# Nanobody replacements against a putative acetyltransferase from Boseongicola

The surface this nanobody covers is a largely nonpolar helix face, flanked by a strand near the target's N-terminus and by its C-terminal tail. The target is a putative acetyltransferase from Boseongicola. All structures and changes in binding here are predicted, not measured.

Target sequence: MNDVSIRAAESKDADAIRAVINAAYAVWSVTLPDLPNVASGVAEDIAAGRVWIATEREVTIGCLIGSVVLGRWHLANIAVAPDHGRRGVGQALMAFAVAQATMSGVDEMALATHRKMRGVIAFYKRLGWEVSGEDGNKVMMRRGIER

Starting nanobody: QVQLQESGGGLVMTGGSLRLSCAVSGRSLITYSIAWFRQAPGKEREFVSGMMWSADSTYSADSVKDRFTISRDKTKNTVYLQMNSLKPEDTAVYYCAAIDLLRRPGPRNPSSYYYWGQGTQVTVSS

Folding the sequences together gives this model.
């Protein structure tokens, strides 16, 4: 399937975005009680231009939240509907984030994740991210951008 | 591997238009940037316009952004460059190039691109 399309989110997308985020994080919400509310603030993020969605045949199947923070492109969230995780949607959203970061003129990207989400950390490492620090259960990661 | 083939070059008068095509094959483009570069005689290859395959947004060099438009047709696996208001300084060999943005994130830098077409000559006469 090559029909994945990425666009900026609009206010009408907010419910679909929350549904994708909640579905993508459902397995961890039970086992990691210190995980923050990953679906909060979506409407505000959309209004600020920080949200993009991946769609397939007009159905929202993934989202990306991020922006420049303190001179680095901060990846706040990347989520893919569980039924679409093996179809390259997460990789497409990451490639889009890398392109956004490059065009914004920063030299690196940053994210924070939970140390116990080991599969997610492994996914980021395969895509060129490295651990840059730890603080309790928070793992900070970075990725350089070649211009 | 990704294969690229340009077409649509030719001779055109100043002020005229051309549309270049780049047929892309070989593998999924879901994480790829496709871009046009050009090289005039005696000059370095320079970025013209590009887009990520999976996104609608595009990016262009300042010198062409008001005259050239990049687009793609996913059903034909083809990228286009519509060139309007052509000037003699647009004379060059035009190359289509592709890169996996997850491996090389510099979509404007020709040294980041692994896959290149053979080029198509555009000549703009006075």

Numbering is sequential along each chain, not by an antibody scheme. Each step modifies the incumbent, the best design so far, and every replacement is in the binder.

## Step 1: L102R

Problem: Is the L102R variant predicted to bind less or more avidly than the starting design?

Solution: Far less avidly. In CDR3, L102 rests against target Q91, M94 and A95, and its backbone hydrogen-bonds to target R143. With arginine, no reliable complex emerges. A charge probably suits this mostly nonpolar site poorly, especially near R143.

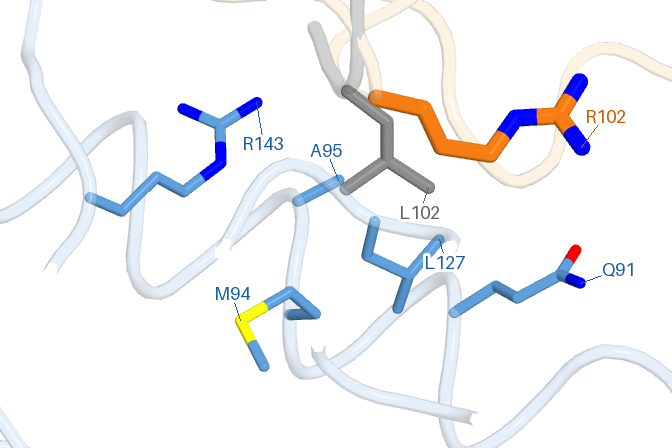
L102R overlaid on the earlier pose near target M94, A95 and R143, with the old side chain gray, the new orange and target residues blue. Each close-up shows one of several predicted models, with close polar atoms joined by dashes; the text goes by what most predictions agree on, which may be fewer bonds.

## Step 2: T31I/R103Y

Problem: Does T31I/R103Y strengthen or weaken the modelled complex?

Solution: It weakens it greatly, leaving the pose uncertain. T31 in CDR1 lies against target Q91 and A95, while R103 in CDR3 has no lasting contact. Isoleucine may crowd the helix, but either replacement could be responsible.

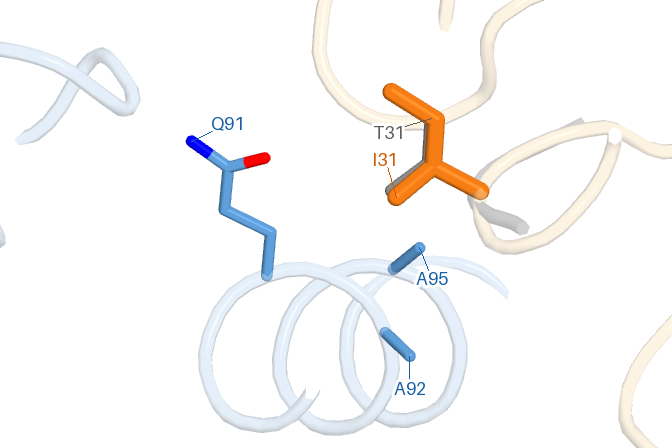
T31I beside target Q91, A92 and A95.

## Step 3: T31P

Problem: If the incumbent acquires T31P, which way does predicted binding move?

Solution: Sharply downward, with no dependable pose. Proline removes the hydroxyl and backbone NH and constrains the loop, which may disturb its fit against target Q91 and A95.

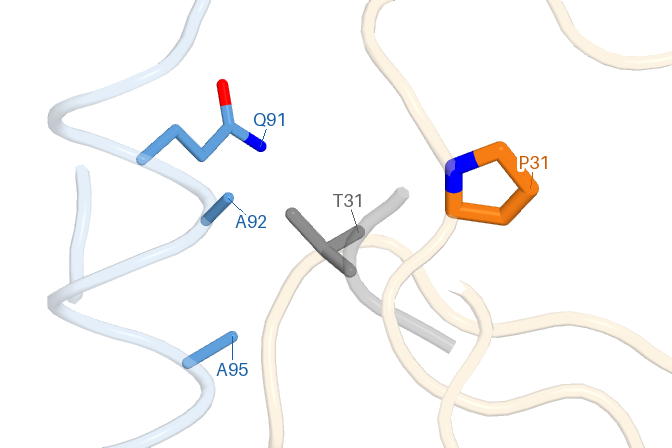
T31P beside target Q91, A92 and A95.

## Step 4: S57N/N109M

Problem: Is S57N/N109M expected to increase affinity?

Solution: No, a decrease is expected, and the pose becomes doubtful. S57 in CDR2 only grazes target F96, whereas N109 in CDR3 hydrogen-bonds to the backbone of target R147. Methionine's side chain cannot replace that bond, a plausible but unisolated cause.

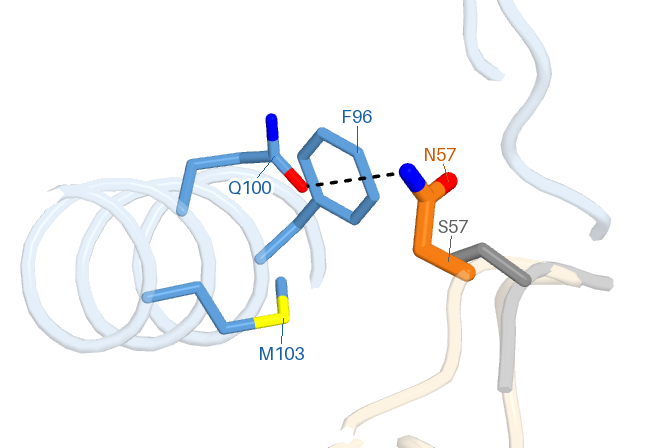
S57N near target F96, Q100 and M103.

## Step 5: D56G/L102R

Problem: Is the predicted effect of D56G/L102R on affinity positive, negative or null?

Solution: Strongly negative, with no settled complex. D56 in CDR2 brushes target S5 and I6. Since L102R alone is already damaging, little can be learned about the glycine.

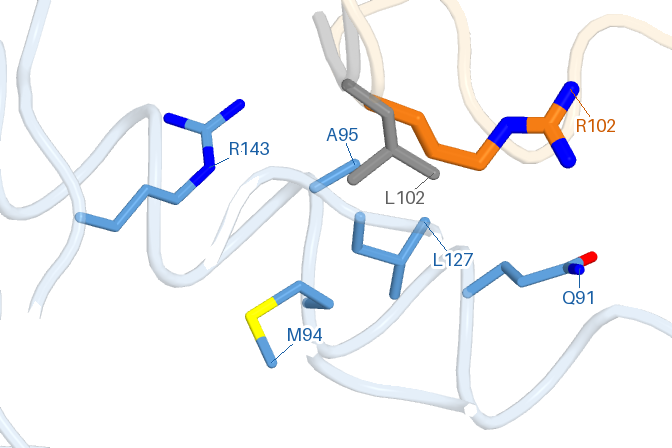
L102R near target M94, A95 and R143.

## Step 6: S28R

Problem: Should the S28R variant bind less or more avidly than the incumbent?

Solution: About equally, by prediction. S28 in CDR1 skims target N2; arginine comes near the like charge of target R87. Binder L101 gains contact with target A95, while binder P105 loses V98 and E146. These shifts may cancel, and the incumbent stays.

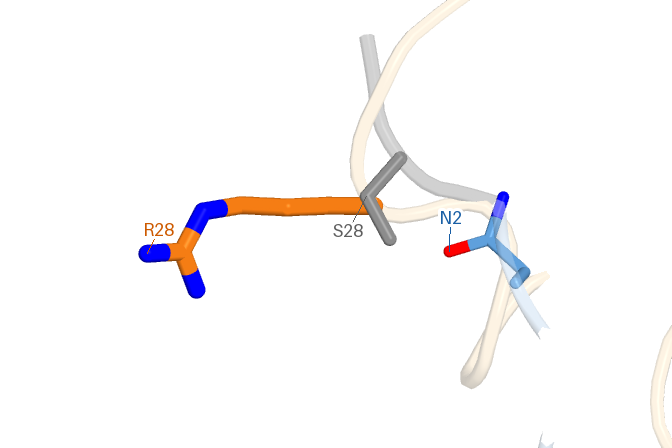
S28R beside target N2.

## Step 7: A55M

Problem: Does A55M strengthen or weaken the computed complex?

Solution: It weakens it severely. A55 in CDR2 sits against target F96, and the methionine variant finds no convincing placement. There is probably too little room for a long side chain, even a nonpolar one.

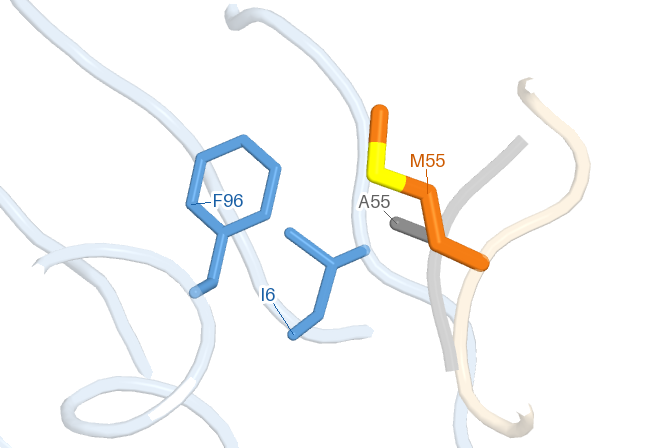
A55M near target I6 and F96.

## Step 8: R103G/G106N

Problem: With R103G/G106N, where would predicted binding go?

Solution: Probably nowhere. Binder position 103 still lacks a stable contact. Nearby in CDR3, G106 hardly reaches the target's tail, whereas N106 leans on R147. Binder L101 and L102 also pick up target A95 and L127, respectively. Added contacts bring no clear advantage, so neither replacement is kept.

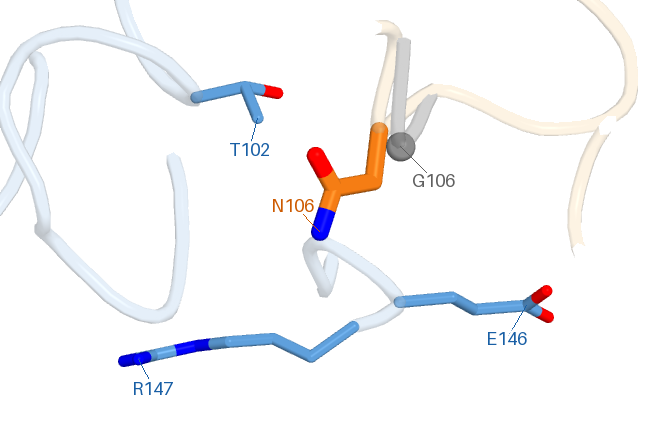
G106N near target T102, E146 and R147.

## Step 9: L102T/G106H

Problem: Is L102T/G106H expected to raise affinity?

Solution: No, a large drop is expected, with no trustworthy pose. Threonine is shorter and more polar than leucine and may cover target M94 and A95 poorly. Histidine adds bulk near the tail, and this step cannot separate their effects.

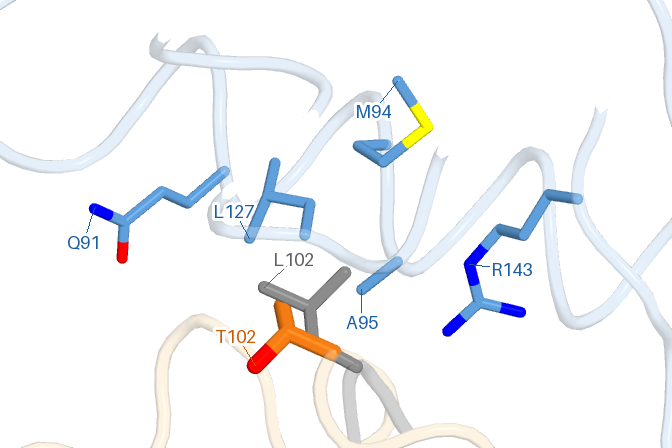
L102T near target M94, A95 and R143.

## Step 10: S54N/L102R

Problem: Is the computed effect of S54N/L102R positive, negative or null?

Solution: Heavily negative, and the pose is unresolved. S54 in CDR2 makes a backbone-to-backbone hydrogen bond with target I6. Asparagine could keep it in principle, but L102R obscures any effect.

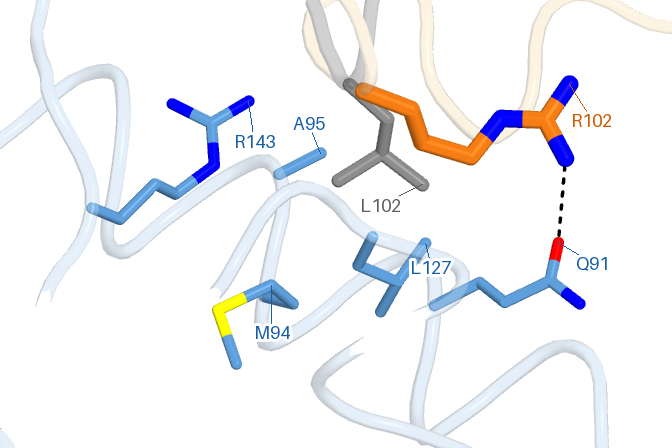
L102R near target Q91, M94 and A95.

## Step 11: L102R/S111D

Problem: Is the L102R/S111D variant predicted to bind less or more avidly?

Solution: Much less avidly, again without a credible pose. S111 in CDR3 has no persistent target contact. Aspartate there offsets the added charge overall but does not rescue binding in the model, suggesting that arginine's difficulty is local.

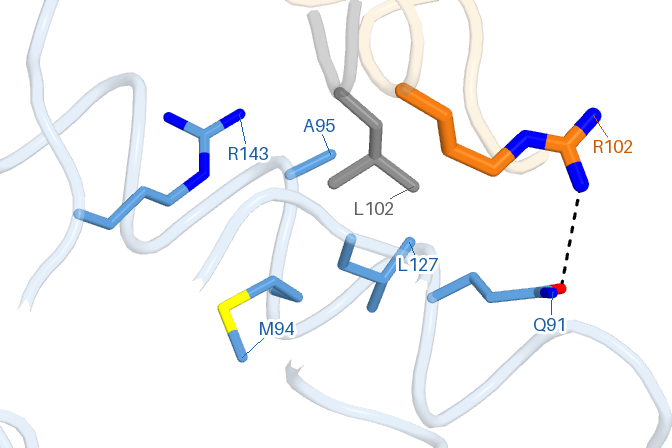
L102R near target M94, L127 and R143.

## Step 12: M52R/L102M

Problem: Does M52R/L102M strengthen or weaken the predicted complex?

Solution: It weakens it greatly, and no firm placement results. M52 in CDR2 covers target A95 and F96, an unwelcoming surface for a charge. Methionine at 102 stays nonpolar but loses leucine's branched shape. Either could matter.

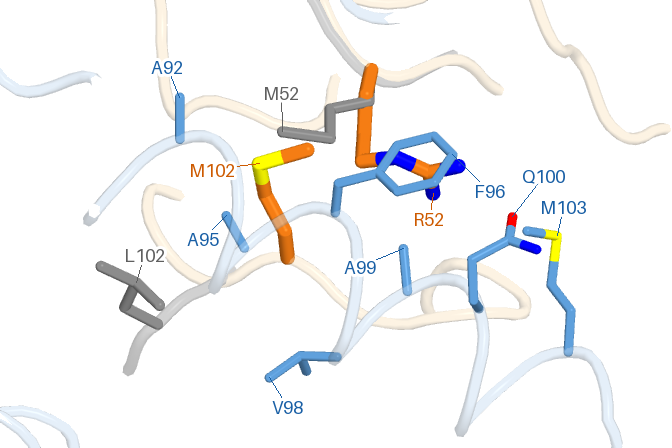
M52R/L102M overlaid on the earlier pose near target A95, F96, V98 and A99.

## Step 13: S54L/G106H

Problem: If the incumbent acquires S54L/G106H, which way does modelled binding move?

Solution: Steeply upward, and this variant becomes the incumbent. L54 keeps serine's backbone bond to target I6 and adds nonpolar contact with V4 and I6. Where glycine scarcely touched, H106 lies against target T102, E146 and R147 and hydrogen-bonds to the E146 backbone.

Binder D56 gains a backbone bond with target I6, framework K74 a hydrogen bond with S5, and L101 contact with A99. Binder I30 leaves target V4 and A92, and L102 leaves Q91. Both flanks of the site seem better held, though neither replacement can take sole credit. Histidine's presence here points toward L102T as the trouble in step 9.

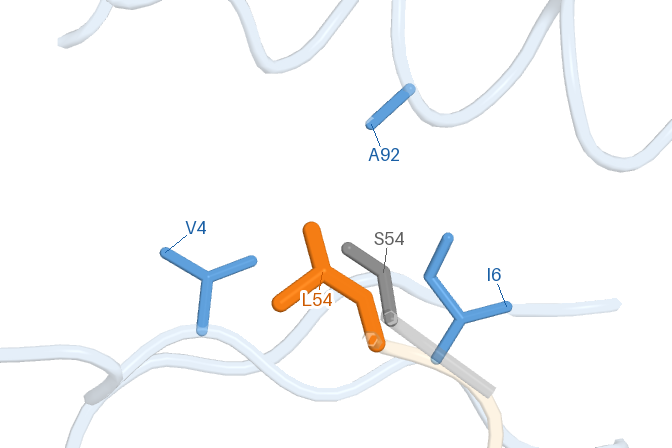
S54L beside target V4, I6 and A92.

## Step 14: L54D

Problem: Is L54D expected to increase affinity?

Solution: No, a steep decrease is expected, and the pose loses its certainty. Leucine's place against target V4 and I6 goes to a carboxylate, which is probably costly to strip of water there.

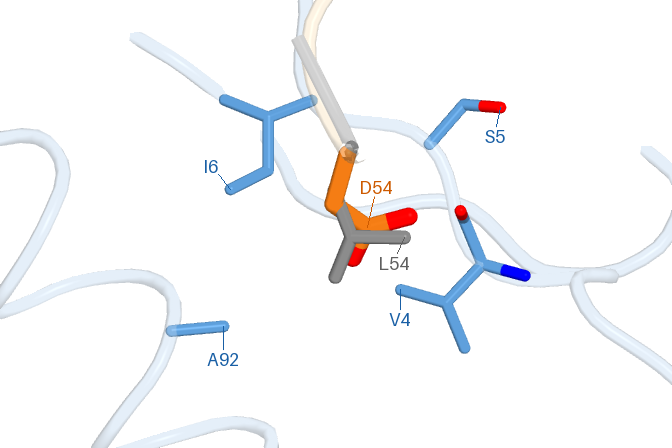
L54D overlaid on the earlier pose near target V4, S5, I6 and A92.

## Step 15: P107R

Problem: Is the predicted effect of P107R positive, negative or null?

Solution: Positive, so it joins the incumbent. P107 in CDR3 now only brushes target T102 and M103, whereas R107 reaches A99. Binder L101 gains target A95, and P105 gains V98. Lost are the contacts of binder L54 with V4 and Y59 with M103, and the backbone bond from P105 to target T102. No salt bridge appears, so arginine's long aliphatic stem or a freer backbone may be what helps.

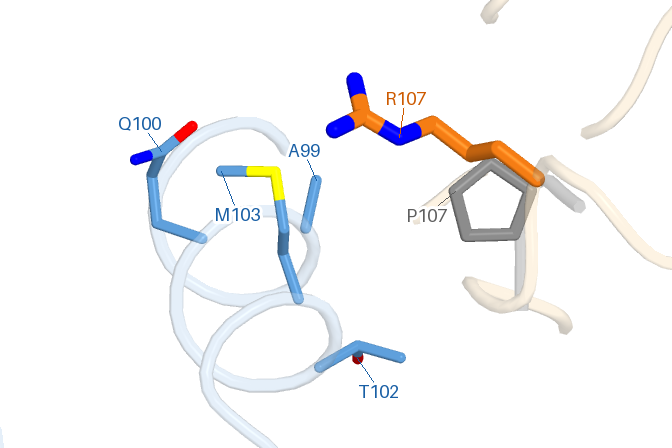
P107R near target A99, Q100, T102 and M103.

## Step 16: L54V

Problem: Should the L54V variant bind less or more avidly than the incumbent?

Solution: Far less avidly, by prediction. Valine keeps the backbone bond to target I6 and even packs against V4 and I6. Binder I30 trades target M1 for V4 and A92, and P105 gains I145, but M52 loses A92 and D56 loses its backbone bond to I6. The shorter, β-branched side chain may shift CDR2 along the strand, though the contacts do not fully explain so large a drop.

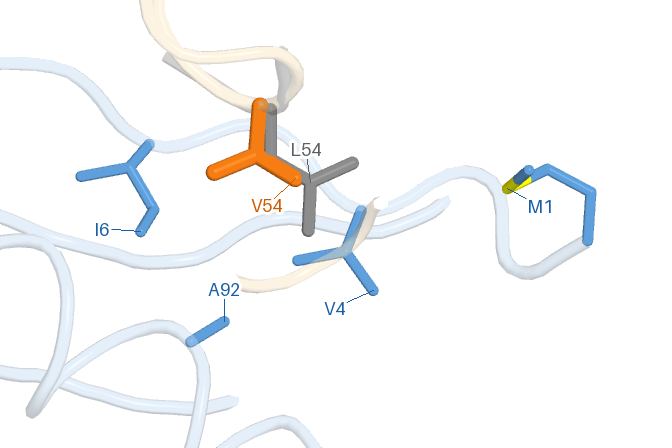
L54V near target M1, V4, I6 and A92.

## The resulting design

The best design carries S54L/G106H/P107R. It has a confidently modelled interface and is predicted to bind far better than the start.

Final sequence: QVQLQESGGGLVMTGGSLRLSCAVSGRSLITYSIAWFRQAPGKEREFVSGMMWLADSTYSADSVKDRFTISRDKTKNTVYLQMNSLKPEDTAVYYCAAIDLLRRPHRRNPSSYYYWGQGTQVTVSS

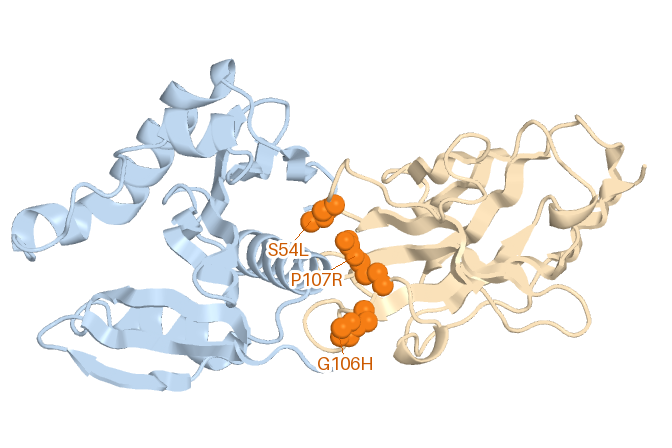
The final complex, with the target pale blue, the binder pale orange and the changed side chains as orange spheres.

## What the target wants

On the helix around target M94, A95 and F96, the predictions favor a close, uncharged fit: leucine at binder 102, methionine at 52, threonine at 31 and a small alanine at 55. Binder L101, P105 and R107 extend the coverage to target V98 and A99.

Along the target's N-terminal stretch, they favor backbone bonds from binder 54 and 56 to I6, supported by hydrogen bonds from K74, with leucine at 54. At the tail, they favor histidine at binder 106, tested successfully only alongside L54, bonding to the E146 backbone.

They disfavor arginine at binder 102, proline at 31, methionine at 55, and aspartate or valine at 54. Extra contacts alone do not ensure better predicted binding.